The target is a prophage damage-inducible protein, or possibly one domain of it. Its binding site combines a helix bearing leucines and alanines, neighboring hydrophobic strand residues, and two largely polar loops.

Target sequence: MKVELTIDRTKKLPDGAVPALEKELLKRLNNQYENCSLIIRRAGSDGLSVFGGDKDDKKQIEKDPSGNLGKR

Starting nanobody (VHH) sequence: DVQLVESGGGLVQPGGSLRLSCAASGRTFSTYGTGWFRQAPGKEREFVVAIEFDIPISDAVSLEGRFTISRDNAKNTVYLQINSLRPEDTAVYYCASSRGLPILGLYSREKYDYWGQGTLVTVSS

Predicted complex (target, then binder):
């Protein structure tokens, strides 16, 4: 399963923010799903795309990408 | 069940500084995204700055670096440092918290699940 997060390039982020966000989100995804990969890039708009999972996994990730709503 | 309480508002002179606090009660505070919004009289509530996973996030064009967000996880508190205060900064400042991933909608109030009561900042002129 592959998750792609795009962050609007107009958002101001400190140096090292993208690697730090990637590490934390990948950790949380791997706690809930197996064989997750994550790509974060800066683009012209915010976005979240999920590839290779089933429909329920895609909807859950789009709803709760950090895993906080699931209480673990 | 997260409760947010803002504090630190008050009357300040132009050019002054103020630090607002957003104290949270509840578990998993460090994993939630926290944002600051403000609402001036007669205007709509607008986004100021946010912090997610200890990563501060702001609009690159607005604010001119005068607003700095930080987090103290041991105290379950997020701070907003406001420097070089101007009369147009007069507003009620609200903190808000999200269980989701607010980075994908930081300017959008709908992405925030919990809101504080607000704290008034008045910059005298």

All structures and binding outcomes here come from computation rather than measurement. Numbering runs sequentially along each chain and follows no antibody scheme.

The starting binder uses all three of its binding loops, or CDRs. CDR1 meets target Arg28 and Asn68. CDR2 lies along the target helix and the loop before it, from Lys12 to Arg28. CDR3 reaches target Leu5, Ile7, Lys11 and Leu25, as well as the C-terminal loop around Pro65.

## Mutant 1: position 32

When tyrosine 32 to arginine is introduced into the starting design, predicted binding holds steady. In CDR1, Tyr32 rests against target Asn68. The mutant cannot be placed reliably on the target, so what the arginine does is unknown. The starting design remains the running best.

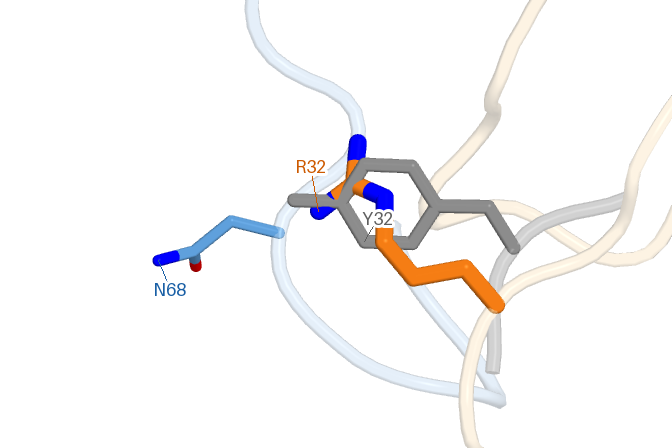
Tyrosine 32 to arginine beside target Asn68, with the old side chain gray, the new one orange and target residues blue. In every panel, a dashed line is a polar contact in that particular model; some don't hold up in repeat predictions, and the text doesn't count them.

## Mutant 2: positions 53 and 56

Here's my read on phenylalanine 53 to valine with proline 56 to serine: probably a loss in predicted affinity. In CDR2, Phe53 covers target Leu21, Glu24, Leu25 and Arg28, while Pro56 meets target Pro14. The mutant's pose is uncertain. Valine plausibly covers less of the helix and serine may loosen the loop, but their effects cannot be separated. Neither is kept.

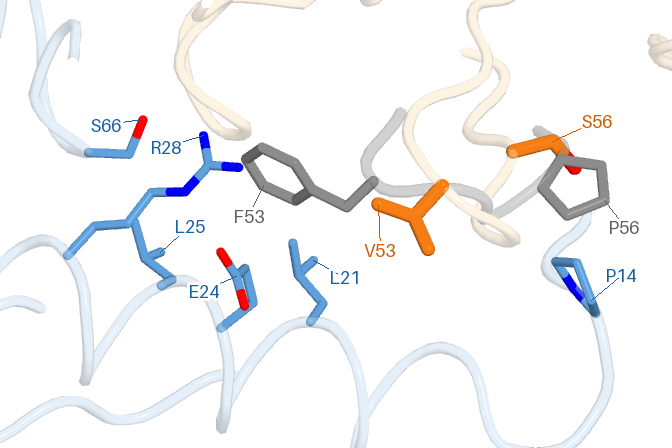
Phenylalanine 53 to valine and proline 56 to serine, with target Pro14, Leu21, Glu24, Leu25 and Arg28.

## Mutant 3: positions 57 and 105

Should the binder carry isoleucine 57 to phenylalanine and glycine 105 to serine, its affinity is expected to hold steady. Phe57 in CDR2 keeps the isoleucine's hydrophobic contact with target Leu13. In CDR3, Gly105 grazes target Lys11 and Asp46, whereas serine finds no lasting partner. Binder Leu101 gains target Leu48 and binder Leu104 gains Asp46 and Gly47, but binder Arg99 loses its backbone hydrogen bond to Asn68. The running best stands.

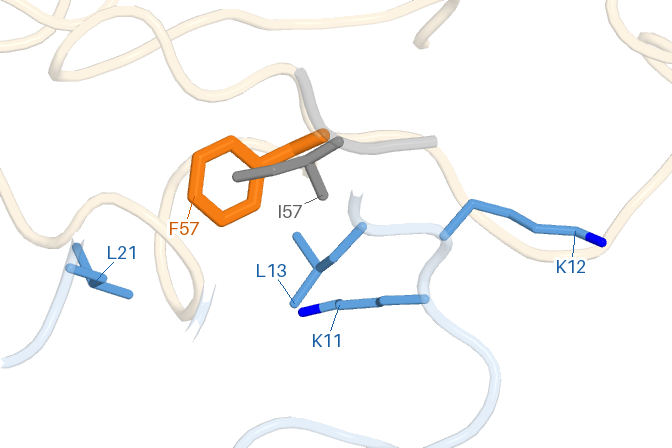
Isoleucine 57 to phenylalanine among target Lys11, Lys12, Leu13 and Leu21.

## Mutant 4: positions 99 and 106

With arginine 99 to tyrosine and leucine 106 to valine, the modelled complex stays as stable as before. Both CDR3 positions keep their partners: residue 99 lies against target Asn68 and Leu69, and residue 106 against target Lys11. Residue 99 hydrogen-bonds to target Ser66 and Asn68 through its backbone, which may explain why tyrosine can stand in. Neither mutation is adopted.

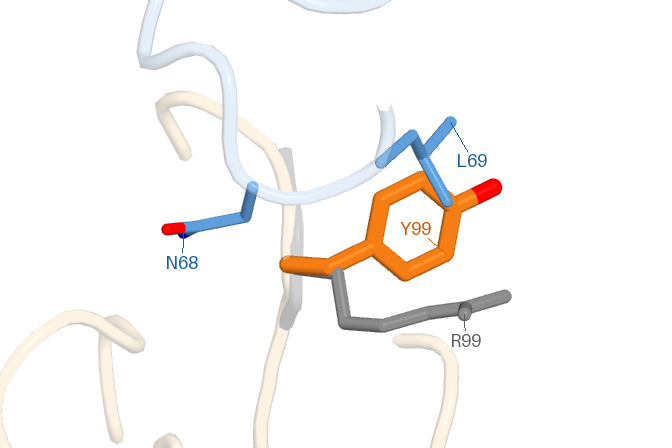
Arginine 99 to tyrosine beside target Asn68 and Leu69.

## Mutant 5: position 58

Relative to the running best, serine 58 to arginine seems to leave predicted complex formation unaffected. Ser58 in CDR2 shares a main-chain hydrogen bond with target Lys12, while arginine only brushes Lys12 and Pro14. Binder Leu104 picks up target Asp46, perhaps offsetting the loss. Serine stays.

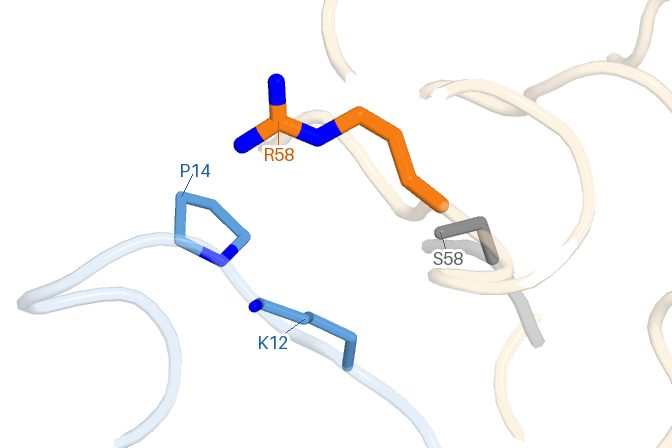
Serine 58 to arginine near target Lys12 and Pro14.

## Mutant 6: positions 32 and 58

When tyrosine 32 to phenylalanine and serine 58 to lysine enter the running best, computed binding is about the same. Phe32 keeps target Asn68 and adds Lys71, suggesting that the tyrosine hydroxyl is dispensable. Lys58 preserves the main-chain bond to target Lys12. Binder Ala60 and Leu104 gain target Thr10 and Asp46, respectively, without evident benefit, and the pair is set aside.

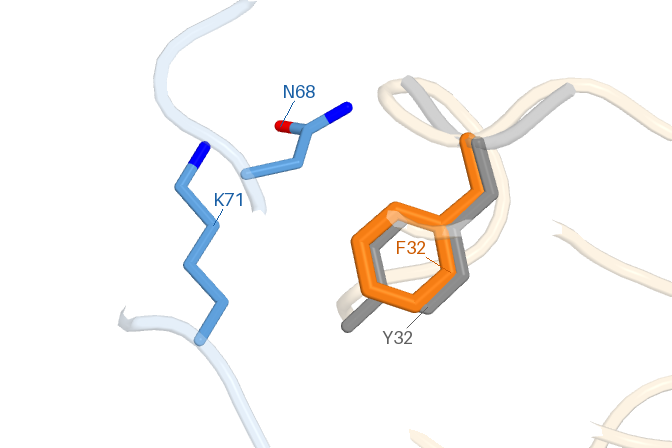
Tyrosine 32 to phenylalanine with target Asn68 and Lys71.

## Mutant 7: positions 102 and 107

My read on proline 102 to isoleucine with tyrosine 107 to arginine: probably a gain in predicted affinity. The contacts of these CDR3 residues do not explain it. Residue 102 has no stable target partner before or after, and residue 107 trades packing against target Lys11 for a glancing touch on Thr10. Binder Ala60 also gains Thr10. Replacing proline may let the loop settle differently, but neither mutation can be credited alone. Both join the running best.

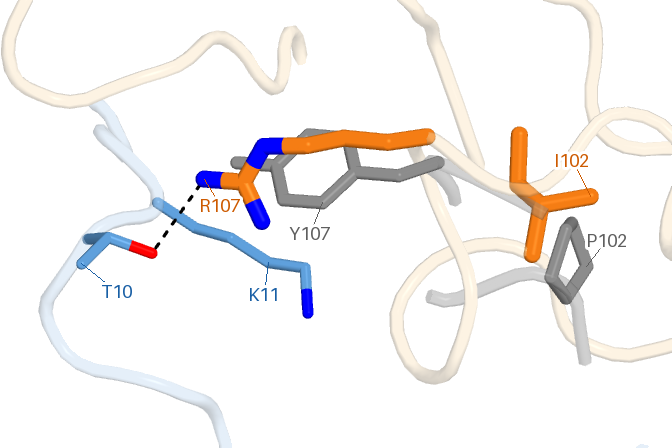
Proline 102 to isoleucine and tyrosine 107 to arginine, with target Thr10 and Lys11.

## Mutant 8: positions 59 and 100

Should the binder carry aspartate 59 to histidine and glycine 100 to tyrosine, its affinity is predicted to fall. In CDR2, His59 only skims the target loop around Thr10 and Lys12, much as aspartate does. In CDR3, Gly100 grazes target Ser66, while tyrosine presses against Asp64. Neighboring binder Arg99 loses its backbone bond to target Asn68 and its packing with Leu69, so the bulky ring may displace this stretch of CDR3. Both mutations are dropped.

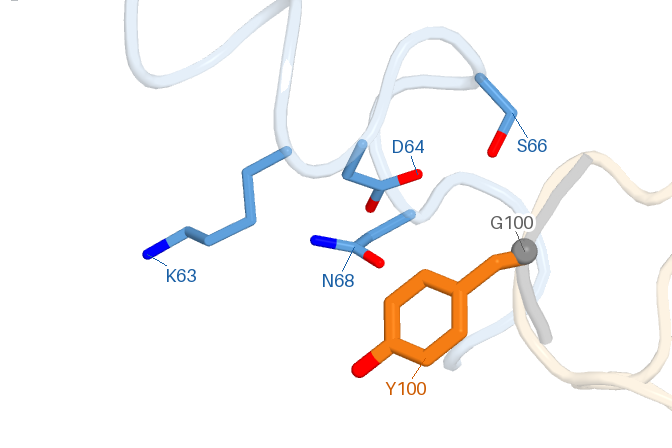
Glycine 100 to tyrosine near target Lys63, Asp64, Ser66 and Asn68.

## Mutant 9: position 31

After threonine 31 to valine, the modelled complex holds together as before. In the running best, this CDR1 residue hydrogen-bonds to target Asn68 through its backbone. Valine, similar in shape, keeps that bond, so the threonine hydroxyl seems to add little. Threonine stays.

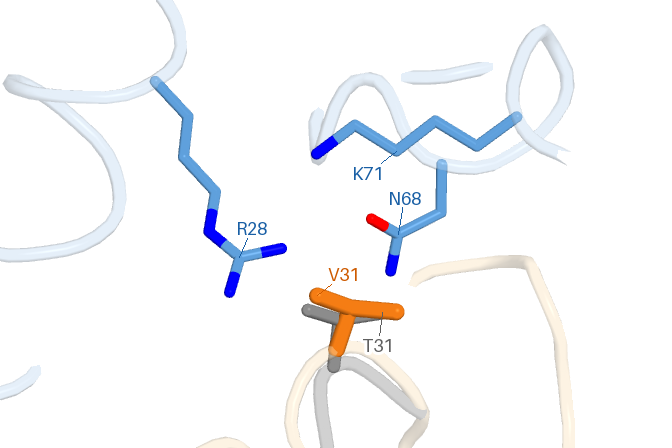
Threonine 31 to valine with target Arg28, Asn68 and Lys71.

## Mutant 10: positions 100 and 103

Relative to the running best, glycine 100 to serine with isoleucine 103 to leucine seems to leave predicted binding unchanged. Ser100 remains at the fringe of target Ser66 and also brushes Leu69, apparently small enough to fit. Leu103, like isoleucine, offers a hydrophobic side chain to target Ile7 and a backbone hydrogen bond to Lys11. Neither is carried forward.

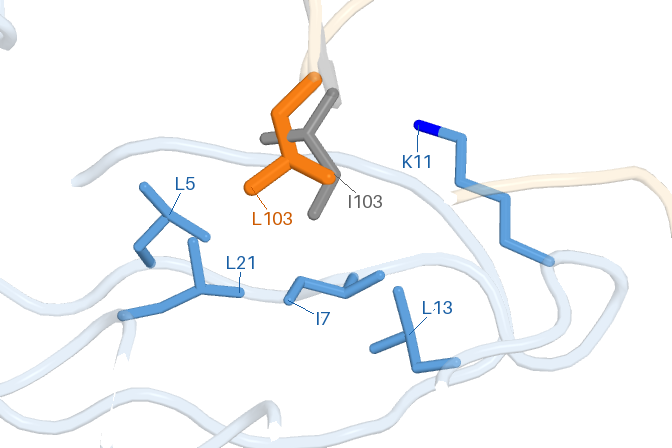
Isoleucine 103 to leucine among target Leu5, Ile7, Lys11, Leu13 and Leu21.

## Mutant 11: positions 29 and 32

When phenylalanine 29 to leucine and tyrosine 32 to arginine are introduced, predicted binding improves. Arg32 keeps the tyrosine's packing against target Asn68 and adds hydrogen bonds to the backbone of Asn68, Lys71 and Arg72. Its long side chain, rich in donors, suits exposed loop carbonyls. Residue 29 has no lasting target contact in either form. Binder Leu101 gains a backbone bond to target Asp64 and binder Ile103 reaches Leu21, while binder Arg99 loses its bond to Asn68.

Arg32 alone makes no clear difference in mutant 1, so the gain may depend on Leu29 or on the CDR3 mutations adopted since. Both mutations join the running best.

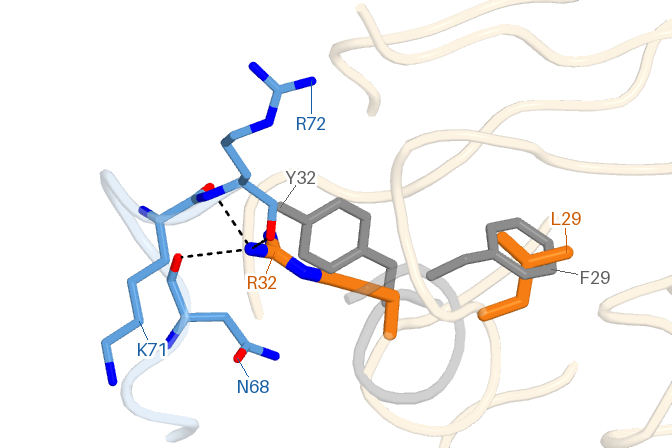
Tyrosine 32 to arginine and phenylalanine 29 to leucine, with target Asn68, Lys71 and Arg72.

## Mutant 12: position 55

Here's my read on isoleucine 55 to phenylalanine: probably a large loss in predicted affinity. Ile55 in CDR2 fits among target Pro14, Ala17, Ala20 and Leu21, where loop meets helix. Phenylalanine gives up Ala20 and reaches target Leu13, as does binder Ile103. The flat ring is probably the wrong shape for this patch, despite being hydrophobic. Isoleucine stays.

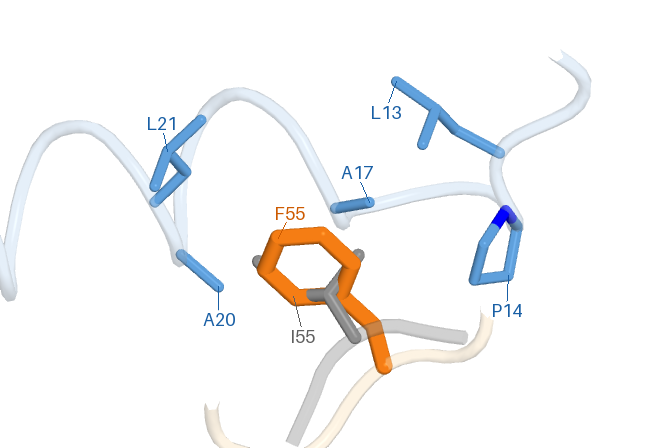
Isoleucine 55 to phenylalanine among target Leu13, Pro14, Ala17, Ala20 and Leu21.

## Mutant 13: position 59

Should the binder carry aspartate 59 to tyrosine, its affinity is expected to rise. Asp59 hardly reaches target Thr10, Lys11 and Lys12, and forms no salt bridge with either lysine. Tyrosine lies against Thr10 and Lys11, plausibly using its ring to cover their nonpolar parts. The gain comes even though binder Ala60 lets go of target Thr10 and binder Arg99 of Leu69. Tyr59 joins the running best.

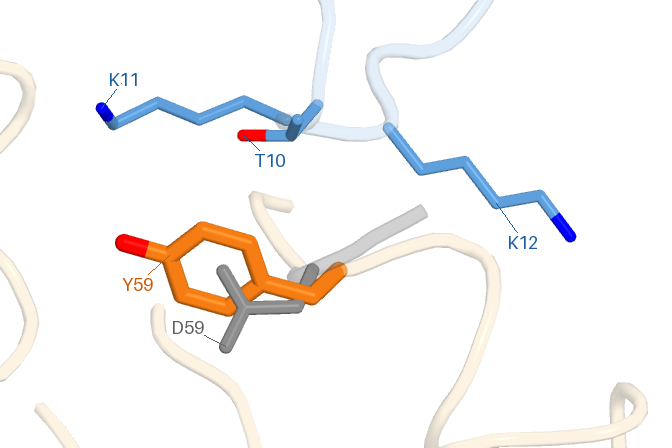
Aspartate 59 to tyrosine beside target Thr10, Lys11 and Lys12.

## Mutant 14: position 100

Owing to glycine 100 to aspartate, the modelled complex weakens sharply. Gly100 sits just within reach of target Asp64 and Ser66. The mutant has no dependable pose, but repulsion from Asp64 is a reasonable guess. Together with the serine and tyrosine mutants, this suggests a preference for small, uncharged residues. Glycine stays.

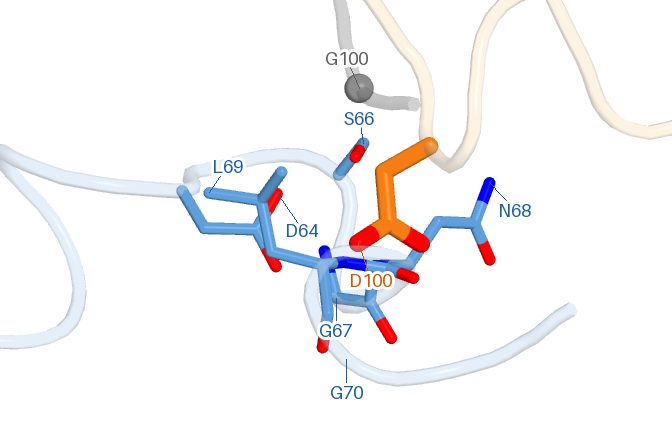
Glycine 100 to aspartate, laid onto the earlier design's pose, near target Asp64 and Ser66 through Gly70.

## Mutant 15: positions 27 and 99

Relative to the running best, arginine 27 to glutamate with arginine 99 to glutamine is predicted to strongly disfavor complex formation. Arg27 in CDR1 hydrogen-bonds to the backbone of target Arg72. Glutamate cannot donate that bond and loses contact, and binder Arg32 also releases Arg72. Gln99 forms backbone bonds to target Ser66 and Asn68 and rests on Leu69, where Arg99 now only skims the loop. The lost contacts point toward position 27, though it is not tested alone. Both arginines stay.

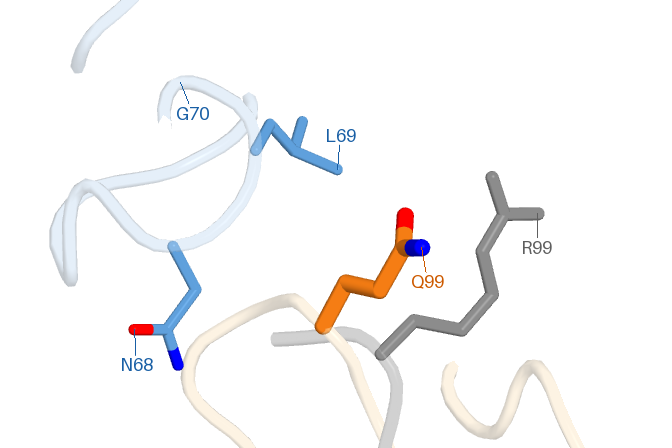
Arginine 99 to glutamine beside target Asn68, Leu69 and Gly70.

## Mutant 16: position 55

When isoleucine 55 to valine is introduced, predicted binding declines. One carbon shorter, valine keeps target Pro14, Ala17 and Leu21 but misses Ala20. Binder Phe53 also loses target Leu25, and binder Ile103 loses Leu21, suggesting looser packing along the helix. A new salt bridge from binder Asp1 to target Arg72 and renewed contact between binder Arg99 and target Leu69 do not compensate. Valine is not kept.

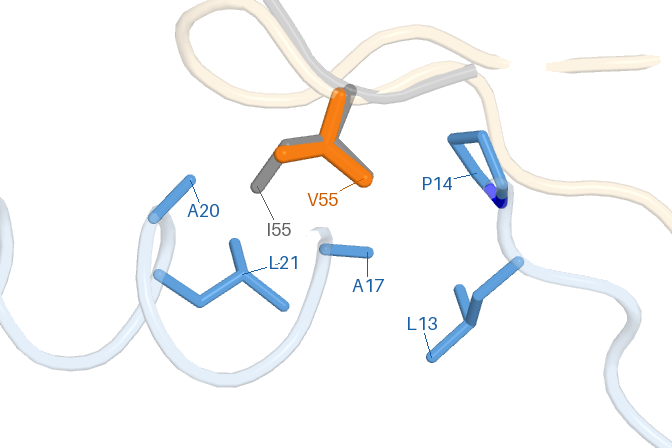
Isoleucine 55 to valine among target Leu13, Pro14, Ala17, Ala20 and Leu21.

## Mutant 17: positions 58 and 106

My read on serine 58 to leucine with leucine 106 to arginine: probably a steep drop in computed affinity. Ser58 bonds to the main chain of target Lys12, and Leu106 leans on target Lys11. The mutant's placement is too uncertain to give new contacts. Since position 58 accepts arginine and lysine earlier, a positive charge at 106 beside Lys11 is the likelier cause, although Leu58 may contribute. Both are dropped.

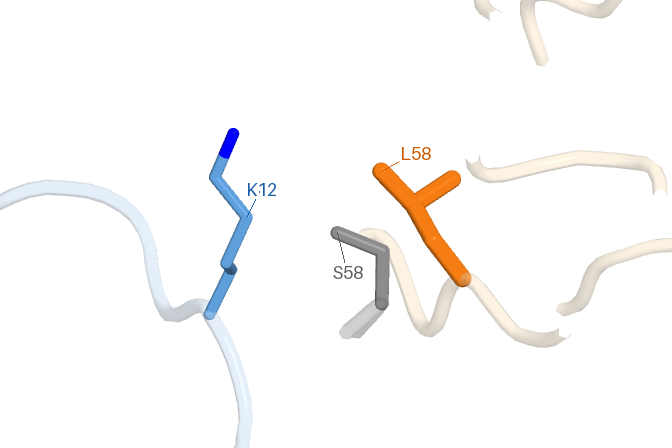
Serine 58 to leucine beside target Lys12.

## Mutant 18: positions 58 and 59

Should the binder carry serine 58 to glycine and tyrosine 59 to glycine, its affinity is expected to fall substantially. Gly58 keeps the main-chain bond to target Lys12, but Gly59 abandons the tyrosine's contacts with target Thr10 and Lys11. Lost packing and a more flexible CDR2 could both matter, and a new backbone bond from binder Gly105 to target Asp46 does not rescue the mutant. The running best stands.

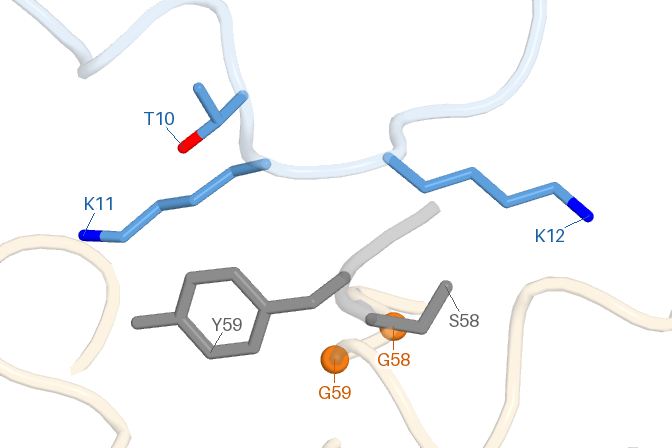
Serine 58 to glycine and tyrosine 59 to glycine, with target Thr10, Lys11 and Lys12.

## Mutant 19: positions 55 and 56

Owing to isoleucine 55 to leucine and proline 56 to valine, the modelled complex weakens greatly. Both original residues touch target Pro14, and Ile55 also meets Ala17, Ala20 and Leu21. No trustworthy pose emerges for the mutant. Leucine branches differently and valine lacks proline's backbone constraint, so either could spoil the fit. Neither is kept.

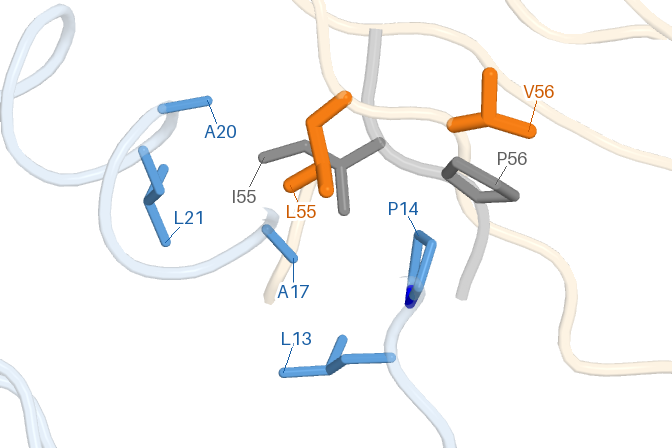
Isoleucine 55 to leucine and proline 56 to valine, with target Leu13, Pro14, Ala17, Ala20 and Leu21.

## The resulting design

The overall best is mutant 13, which carries phenylalanine 29 to leucine, tyrosine 32 to arginine, aspartate 59 to tyrosine, proline 102 to isoleucine and tyrosine 107 to arginine. It is predicted to bind far better than the start, with moderate confidence in the modelled interface.

Final sequence: DVQLVESGGGLVQPGGSLRLSCAASGRTLSTRGTGWFRQAPGKEREFVVAIEFDIPISYAVSLEGRFTISRDNAKNTVYLQINSLRPEDTAVYYCASSRGLIILGLRSREKYDYWGQGTLVTVSS

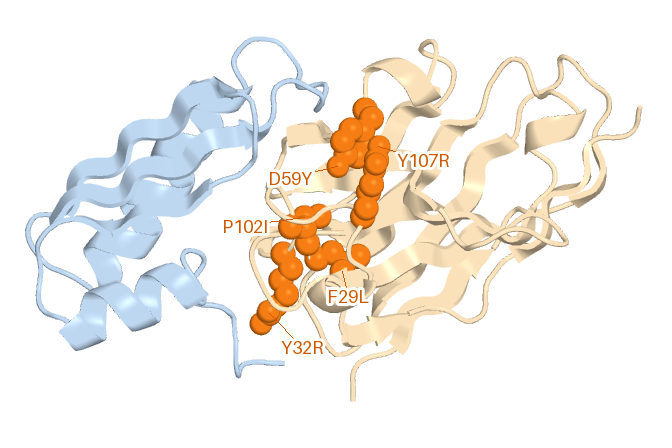
The whole final complex, with the target pale blue, the binder pale orange and side chains that differ from the start as orange spheres.

## What this target wants

The predictions favor closely fitted hydrophobic side chains along the target helix and the adjoining loop and strand. Binder Phe53, Ile55, Pro56 and Ile57 supply these from CDR2, and Leu101, Ile103 and Leu104 from CDR3. Position 55 most clearly needs isoleucine, since both a larger and a smaller replacement fare worse. Phenylalanine at 57 and leucine at 103 appear tolerated.

Around target Thr10 and Lys11, they favor packing by binder Tyr59, alongside an aliphatic residue at 106. Binder position 58 bonds through its main chain and accepts serine, lysine or arginine. At the target's C-terminal loop, the favored design offers hydrogen-bond donors, Arg27 and Arg32, to the backbone. Binder Leu29 is best kept with Arg32, and Ile102 with Arg107, because their gains appear only as pairs.

On the binder, the predictions argue against reshaping Ile55 or placing aspartate at 100, where a small neutral residue fits best. Less certainly, because the evidence comes from paired mutations, they also disfavor bulk at 100, shrinking Phe53, replacing Pro56, glutamate at 27, arginine at 106 and consecutive glycines at 58 and 59.